User: The target is the cobalamin synthesis protein cobW-like protein from Paraburkholderia silvatlantica.

Target sequence: MTHTHDDDVMSFVYRNTTPLDQEKLDAFFGTIVSIYGASMLRYKGVLNIAGLDRRLVFHGVHMIFGADFGKAWSPNDIRETRIVFIGKQLPADIIKAGLDGCA

Starting nanobody, numbered sequentially: DVQLVESGGGLVHPGGSLRLSCAASGRTDYILAMGWFRQAPGKDREFVAAISRLGNKTYYADSVQGRFTISRDNDKNSVYLQMNSLKPEDTAVYYCAAGERFSQAYKPENYDYWGRGTQVTVSS

This is the structural model for those sequences.
């Protein structure tokens, strides 16, 4: 009987109500896709970008991703960054800490 | 609105190099992608290269891969196209494009703003 870690799919959600700095986020996102993209089966989210009044909506599979500015935040919205990651053996704590570093 | 102004076109011999520049001005905060398309007389506009803000990922048409390099400056309001090993087939008007989305970079309908174009002529 052969066991393989390639069958161990995990998921986690990152949430933060602190706005993210766009330049830091641009650089960090490039880094995590470069390093972990092969292991990221799917990732998608809504980002609260500091200084901007619209949601940044993004989605990806491995190294391929797309993004667009979506609906504007209403005055009554709680502006929350929310990113779902699904993949194999993803270092959730490292990724979350790096995203916190963009706040 | 966003305005795009291209520069750097000209006449060059085969094997030569040119560097195109595109400056964006206006409401640039929501630009997620910038790129270059080109159009030769009597032909459809075709994708050349693009760069995304998120992740700074670059994309190239197969016909220019390895010869052209797209880059952007630190303030992210300008993009550049370094064109090396130019061929007569590269002769075209080159258009800068910018969009508030980044998906399928080769599709012109994903770009919201366009420059007037700059002529590149590669001839002996």
């Amino acid at each position: 009987m052969t066991h393989t870690h390639d069958d161990d799919v995990m998921s986690f959600v990152y949430r933060n109500t602190t706005p993210l700095d766009q330049e830091k986020l641009d650089a960090f996102f490039g880094t995590i896709v470069s390093i972990y993209g092969a292991s990221m089966l799917r990732y998608k989210g809504v980002l609260n970008i500091a200084g901007l009044d619209r949601r940044l909506v993004f989605h990806g599979v491995h190294m391929i991703f797309g993004a667009d500015f979506g609906k504007a935040w209403s005055p009554n919205d709680i502006r929350e960054t929310r990113i779902v990651f699904i993949g194999k053996q993803l270092p959730a704590d490292i990724i979350k800490a790096g995203l916190d570093g963009c706040a | 609105d966003v305005q795009l102004v291209e520069s750097g076109g000209g006449l060059v011999h085969p094997g030569g190099s040119l560097r195109l520049s595109c400056a964006a001005s206006g409401r640039t905060d929501y630009i997620l992608a910038m790129g270059w398309f080109r159009q030769a007389p009597g032909k459809d506009r075709e994708f050349v290269a693009a760069i995304s803000r998120l992740g700074n990922k670059t994309y190239y048409a197969d016909s220019v891969q390895g010869r052209f390099t797209i880059s952007r400056d630190n303030d992210k309001n300008s993009v550049y196209l370094q064109m090396n090993s130019l061929k007569p087939e590269d002769t075209a008007v080159y258009y800068c494009a910018a969009g508030e989305r980044f998906s399928q970079a080769y599709k012109p309908e994903n770009y919201d703003y366009w420059g007037r174009g700059t002529q590149v002529t590669v001839s002996s």

Model: All structures and binding effects here are computed estimates that only experiments could confirm.

User: Does swapping the nanobody's arginine 53 to tyrosine and arginine 101 to tyrosine enhance binding?

Model: No, predicted binding falls sharply, and the mutant has no reliable pose. In the parent sequence, Arg53 lies against target Gln22 and forms a salt bridge with Asp26, while Arg101 rests on target Asp68. Removing positive charge beside two acidic residues is a plausible cause, though the swaps cannot be judged separately.

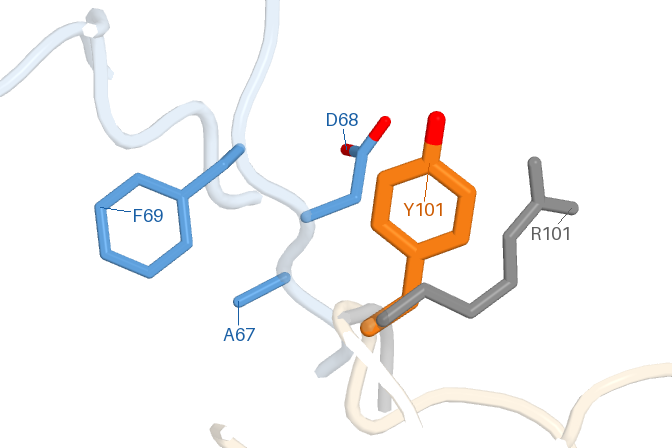
Arginine 101 to tyrosine, overlaid on the parent pose near target Ala67, Asp68 and Phe69, with the old side chain gray, the new one orange and target residues blue. The close-ups each come from a single predicted structure, whose polar contacts are dashed; some don't hold up in repeat predictions, and the text doesn't count them.

User: What do methionine 34 to threonine and glycine 55 to isoleucine do to binding?

Model: They strengthen predicted binding, and this becomes the parent sequence. Position 34 has no lasting target contact either way. In CDR2, Gly55 offers a backbone hydrogen bond to target Asp26, whereas Ile55 packs against target Phe29 and Phe65. The binder's Leu54 also reaches target Leu47, although its Asp75 comes near the like-charged target Glu23. Extra hydrophobic packing may explain the gain, but neither swap is isolated.

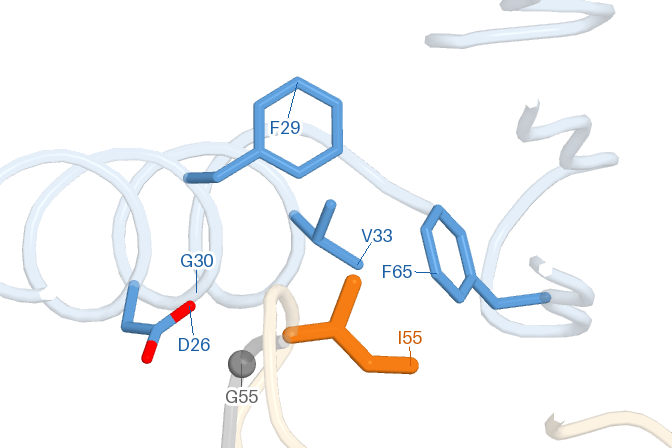
Glycine 55 to isoleucine, with target Asp26, Phe29, Gly30, Val33 and Phe65.

User: After leucine 32 to phenylalanine, arginine 53 to asparagine, leucine 54 to valine and serine 103 to aspartate, how well does it bind?

Model: Probably far less well, with no dependable pose. In the parent, Leu32 covers target Leu56 and Ala67 through Phe69, Arg53 pairs with target Asp26, and Leu54 sits in a hydrophobic patch including target Leu25, Phe29 and Phe65. Ser103 only grazes the target. Crowding at 32, lost charge at 53 or shorter reach at 54 could each contribute.

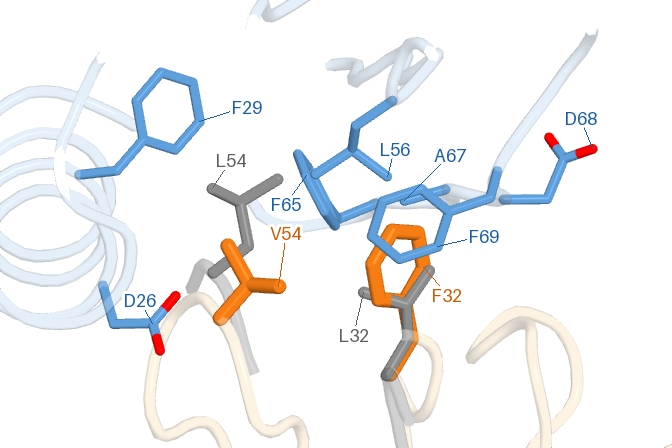
Leucine 54 to valine and leucine 32 to phenylalanine, overlaid on the parent pose near target Phe29, Leu56, Phe65 and Phe69.

User: I'm tempted to drop the mutant with aspartate 29 to tryptophan, leucine 32 to alanine, leucine 54 to valine and phenylalanine 102 to leucine. Would I miss a better binder?

Model: No, drop it; predicted binding declines steeply and the pose is uncertain. The parent's Asp29 touches target Leu52, while its Phe102 contacts target Phe65 and bonds to the Ala67 backbone. Shortening both interface leucines probably sacrifices hydrophobic packing, but four simultaneous swaps leave the cause open.

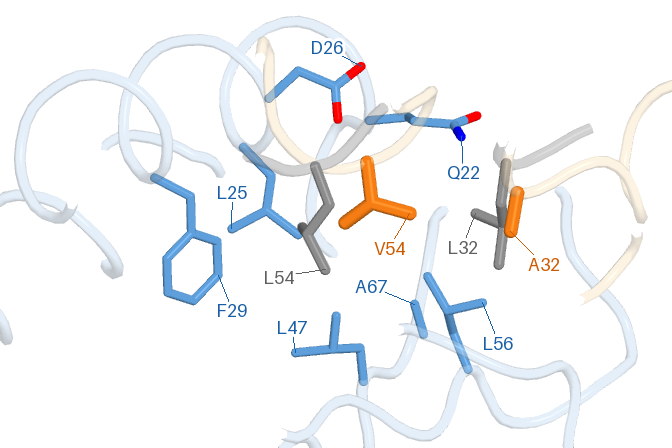
Leucine 54 to valine and leucine 32 to alanine, with target Leu25, Phe29, Leu47, Leu56 and Ala67.

User: Is the tyrosine 106 to glutamate mutant worse at binding than the parent sequence?

Model: No, it is predicted to be about equivalent, so the parent stays. Neither side chain at this CDR3 position keeps contact with the target, which probably explains why trading a ring for a charge matters so little.

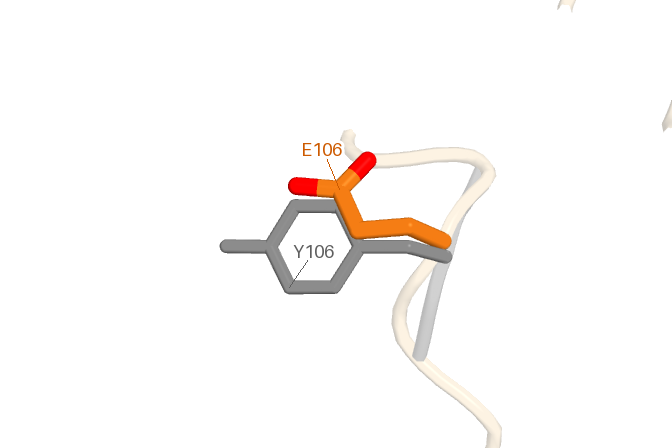
Tyrosine 106 to glutamate, with no target residue near enough to draw.

User: Does phenylalanine 102 to isoleucine enhance binding?

Model: Yes, it enhances predicted binding and is carried forward. Ile102 keeps the backbone hydrogen bond to target Ala67 and extends its packing from Phe65 alone to Gly66 and Ala67. Isoleucine branches close to its backbone and favors extended conformations, which may suit this target strand. The gain comes despite binder Leu32, Leu54 and Ile55 losing touch with target Asp68, Leu47 and Phe29, respectively.

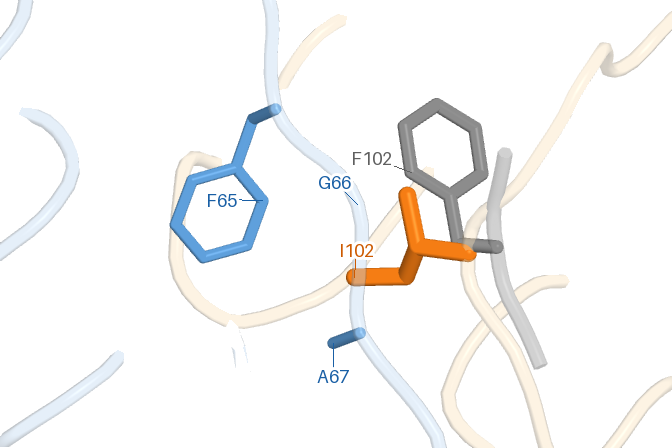
Phenylalanine 102 to isoleucine, with target Phe65, Gly66 and Ala67.

User: What does isoleucine 55 to leucine do to binding?

Model: Nothing notable; predicted binding holds steady, and Ile55 stays. Both residues lie against target Val33 and Phe65, and leucine also reaches Phe29. This hydrophobic surface seems to accept either shape.

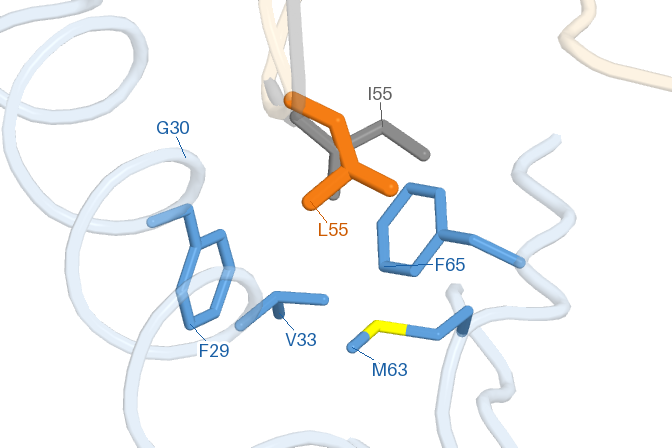
Isoleucine 55 to leucine, with target Phe29, Gly30, Val33, Met63 and Phe65.

User: After isoleucine 102 to arginine, how well does it bind?

Model: Probably much less well. Arg102 keeps the backbone bond to target Ala67 and adds a hydrogen bond to the Phe65 backbone, but loses the packing on Gly66. Despite some new contacts elsewhere, binder Arg53 also loses its salt bridge to target Asp26. A long, charged side chain may fit this strand poorly and shift the neighboring loops.

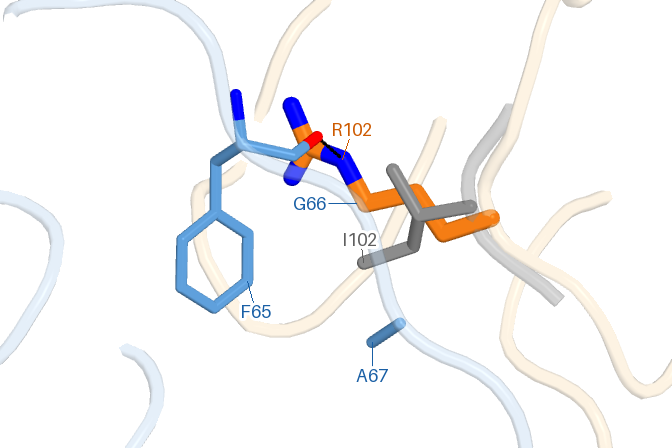
Isoleucine 102 to arginine, with target Phe65, Gly66 and Ala67.

User: Would I miss a better binder by dropping the mutant with leucine 54 to tryptophan, lysine 57 to valine, arginine 101 to tyrosine and isoleucine 102 to histidine?

Model: No, predicted binding is far weaker, and no convincing pose emerges. In the parent, Leu54 nestles against target Leu56 and Phe65, Arg101 forms a salt bridge with target Asp68, and Ile102 lines the strand. Lys57 only brushes target Met63. Tryptophan may be too bulky, tyrosine cannot pair charges, and histidine is more polar, but their effects cannot be separated.

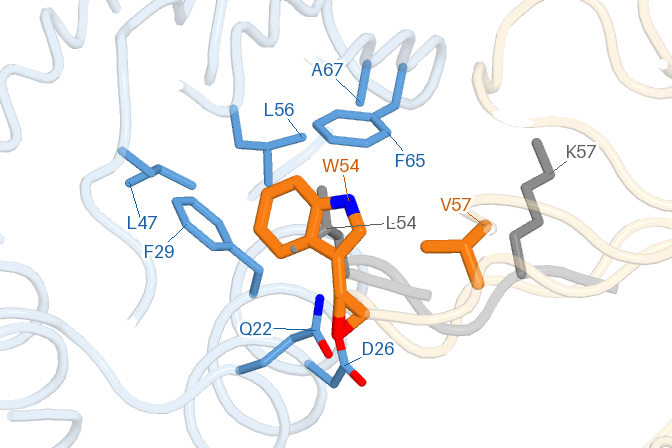
Leucine 54 to tryptophan and lysine 57 to valine, with target Asp26, Phe29, Leu47, Leu56 and Phe65.

User: Is the mutant with threonine 34 to valine, asparagine 56 to serine, tyrosine 106 to glutamate and asparagine 110 to glutamate worse than the parent?

Model: Yes, it is predicted to be worse. Of these positions, only Asn56 steadily contacts the target, through a hydrogen bond to the Asp26 backbone that the shorter serine lacks. Binder Ile102 also loses its packing on target Gly66 and Ala67, while binder Leu32 and Leu54 gain contacts. Those losses may matter, but no single swap can be blamed.

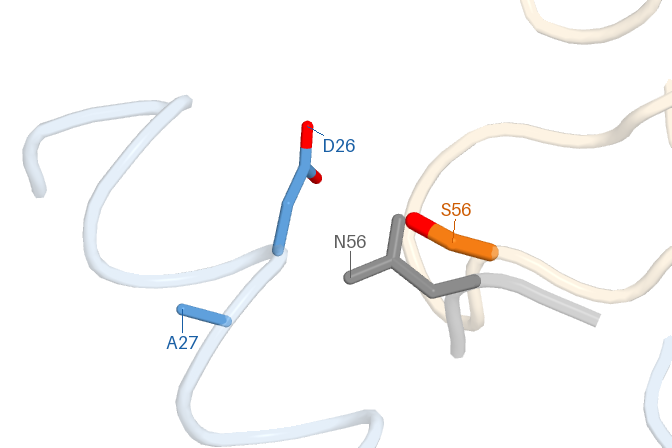
Asparagine 56 to serine, with target Asp26 and Ala27.

User: Does isoleucine 102 to tryptophan enhance binding?

Model: No, it greatly reduces predicted binding. Trp102 retains the backbone bond to target Ala67 but packs only against Phe65. Binder Leu32 and Leu54 pick up contacts, while Arg53 stops packing against target Asp26. Hydrophobicity alone seems insufficient at 102, where a large ring probably sits less snugly than isoleucine.

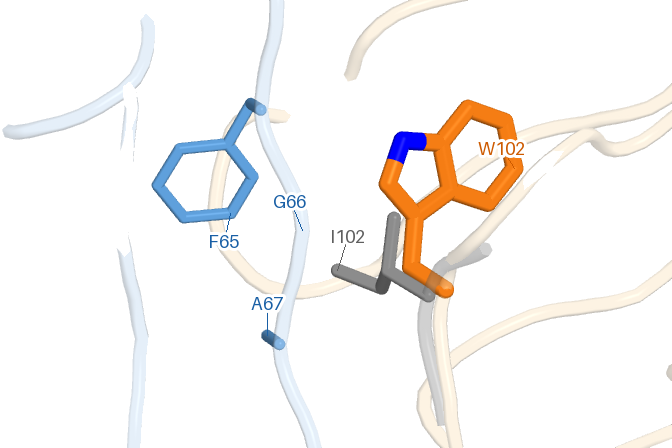
Isoleucine 102 to tryptophan, with target Phe65, Gly66 and Ala67.

User: What do aspartate 29 to serine, isoleucine 55 to valine, alanine 105 to valine and lysine 107 to arginine do to binding?

Model: Little is predicted to change, so the parent stands. Ser29 trades contact with target Leu52 for a backbone hydrogen bond to target Gln22. Val55 still meets target Val33 and Phe65, and positions 105 and 107 stay clear of the interface, consistent with the similar outcome.

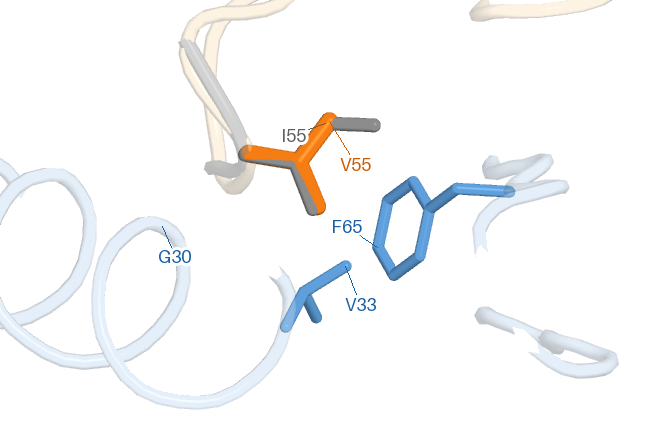
Isoleucine 55 to valine, with target Gly30, Val33 and Phe65.

User: After aspartate 29 to serine, serine 52 to threonine, isoleucine 55 to alanine and isoleucine 102 to phenylalanine, how well does it bind?

Model: Probably far less well. Ser29 again bonds to target Gln22, position 52 makes no stable contact, and Ala55 and Phe102 keep their predecessors' partners, so the contacts do not explain the drop. Phenylalanine at 102 undoes an earlier gain, and alanine offers less hydrophobic surface, so both are suspects.

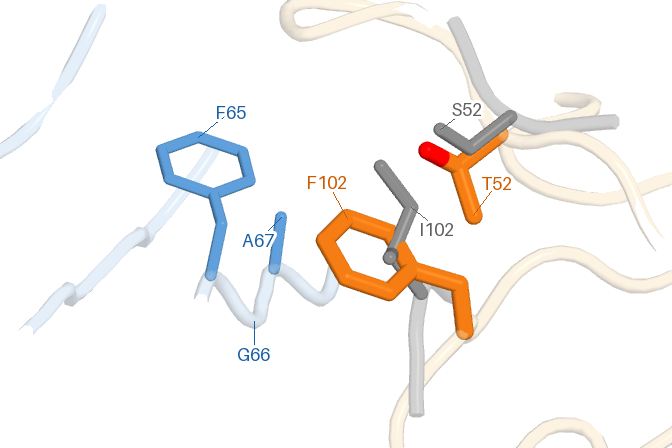
Isoleucine 102 to phenylalanine and serine 52 to threonine, with target Phe65, Gly66 and Ala67.

User: Would dropping the mutant with aspartate 29 to serine and isoleucine 55 to glutamine mean missing a better binder?

Model: No, it is expected to bind about the same, and the parent is kept. Ser29 only skims target Gln22 and Leu52. Gln55 packs against target Val33 and Phe65 as isoleucine does, perhaps through its methylene groups, so position 55 need not be strictly hydrophobic.

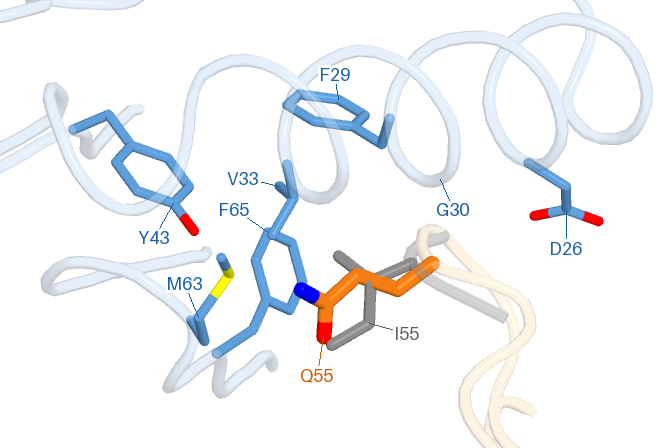
Isoleucine 55 to glutamine, with target Phe29, Val33, Met63 and Phe65.

User: Is the mutant with aspartate 29 to serine, serine 52 to valine, glycine 99 to alanine and tyrosine 106 to alanine worse than the parent?

Model: No, it is predicted to be better, and it becomes the parent sequence. Ser29 has only glancing contact with target Gln22 and Leu52, and the other three positions have no steady contact before or after. Binder Leu54 regains target Leu47, while binder Leu32 loses target Ala67. These small shifts hardly explain the gain; the swaps may stabilize the loops' binding shape.

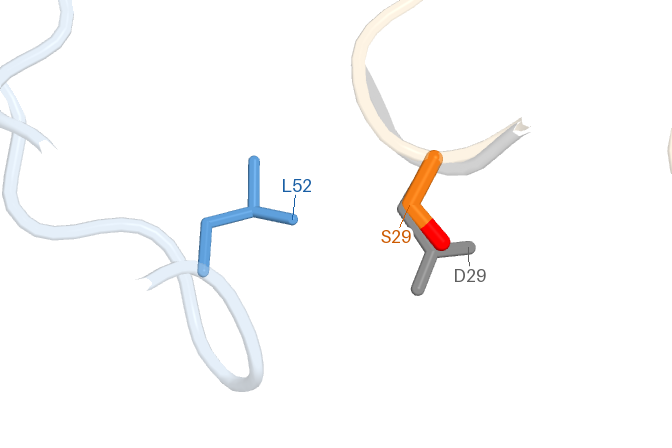
Aspartate 29 to serine, with target Leu52.

User: Does leucine 32 to proline with isoleucine 102 to leucine enhance binding?

Model: No, predicted binding drops heavily and the pose is unreliable. The parent's Leu32 rests on target Leu56 and Phe69, and its Ile102 follows target Phe65 through Ala67. Proline could distort CDR1, and leucine branches farther from the backbone than isoleucine, so either could spoil the fit.

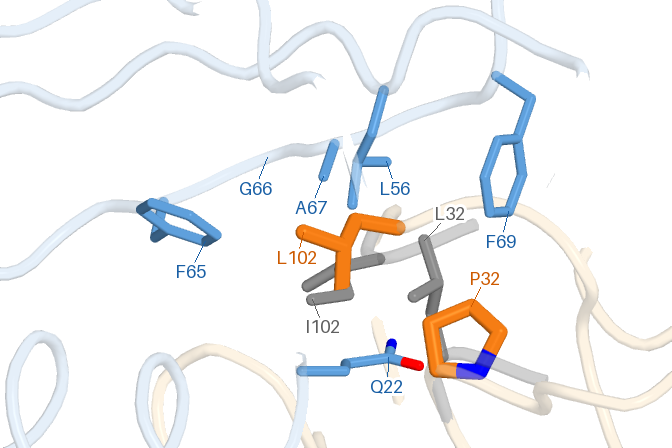
Isoleucine 102 to leucine and leucine 32 to proline, overlaid on the parent pose near target Leu56, Phe65, Ala67 and Phe69.

User: Which design is best overall, and what does this target want?

Model: The best carries Ser29, Thr34, Val52, Ile55, Ala99, Ile102 and Ala106. It is predicted to bind far better than the start, with a confidently modelled interface.

Final sequence: DVQLVESGGGLVHPGGSLRLSCAASGRTSYILATGWFRQAPGKDREFVAAIVRLINKTYYADSVQGRFTISRDNDKNSVYLQMNSLKPEDTAVYYCAAAERISQAAKPENYDYWGRGTQVTVSS

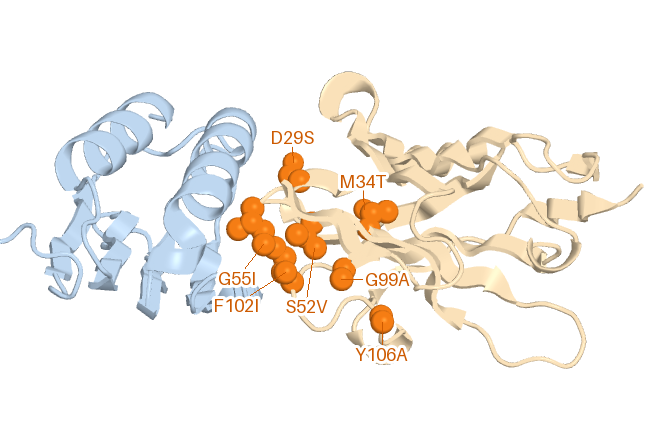
The final complex, with the target pale blue, the binder pale orange and side chains that differ from the start as orange spheres.

The predictions favor aliphatic side chains on the hydrophobic surface formed by the target's helix and strands. Binder Leu54 meets target Leu25, Leu47, Leu56 and Phe65, while binder Leu32 covers target Leu56 and Phe69. Binder Ile55 lies on target Phe29, Val33 and Phe65, though leucine, valine and glutamine also seem tolerated. The clearest preference is isoleucine at 102, packed along target Phe65 to Ala67 with a backbone hydrogen bond.

Around that core, the predictions favor binder Arg53 and Arg101 beside target Asp26 and Asp68, and binder Asn56 near Asp26. Binder Tyr30, never varied, packs against target Leu52, Arg54 and Phe69 and hydrogen bonds to Asp53.

They argue against arginine, tryptophan or phenylalanine at 102. Replacing Leu32, Arg53, Leu54 or Arg101 also looks risky, although that evidence comes only from combined swaps.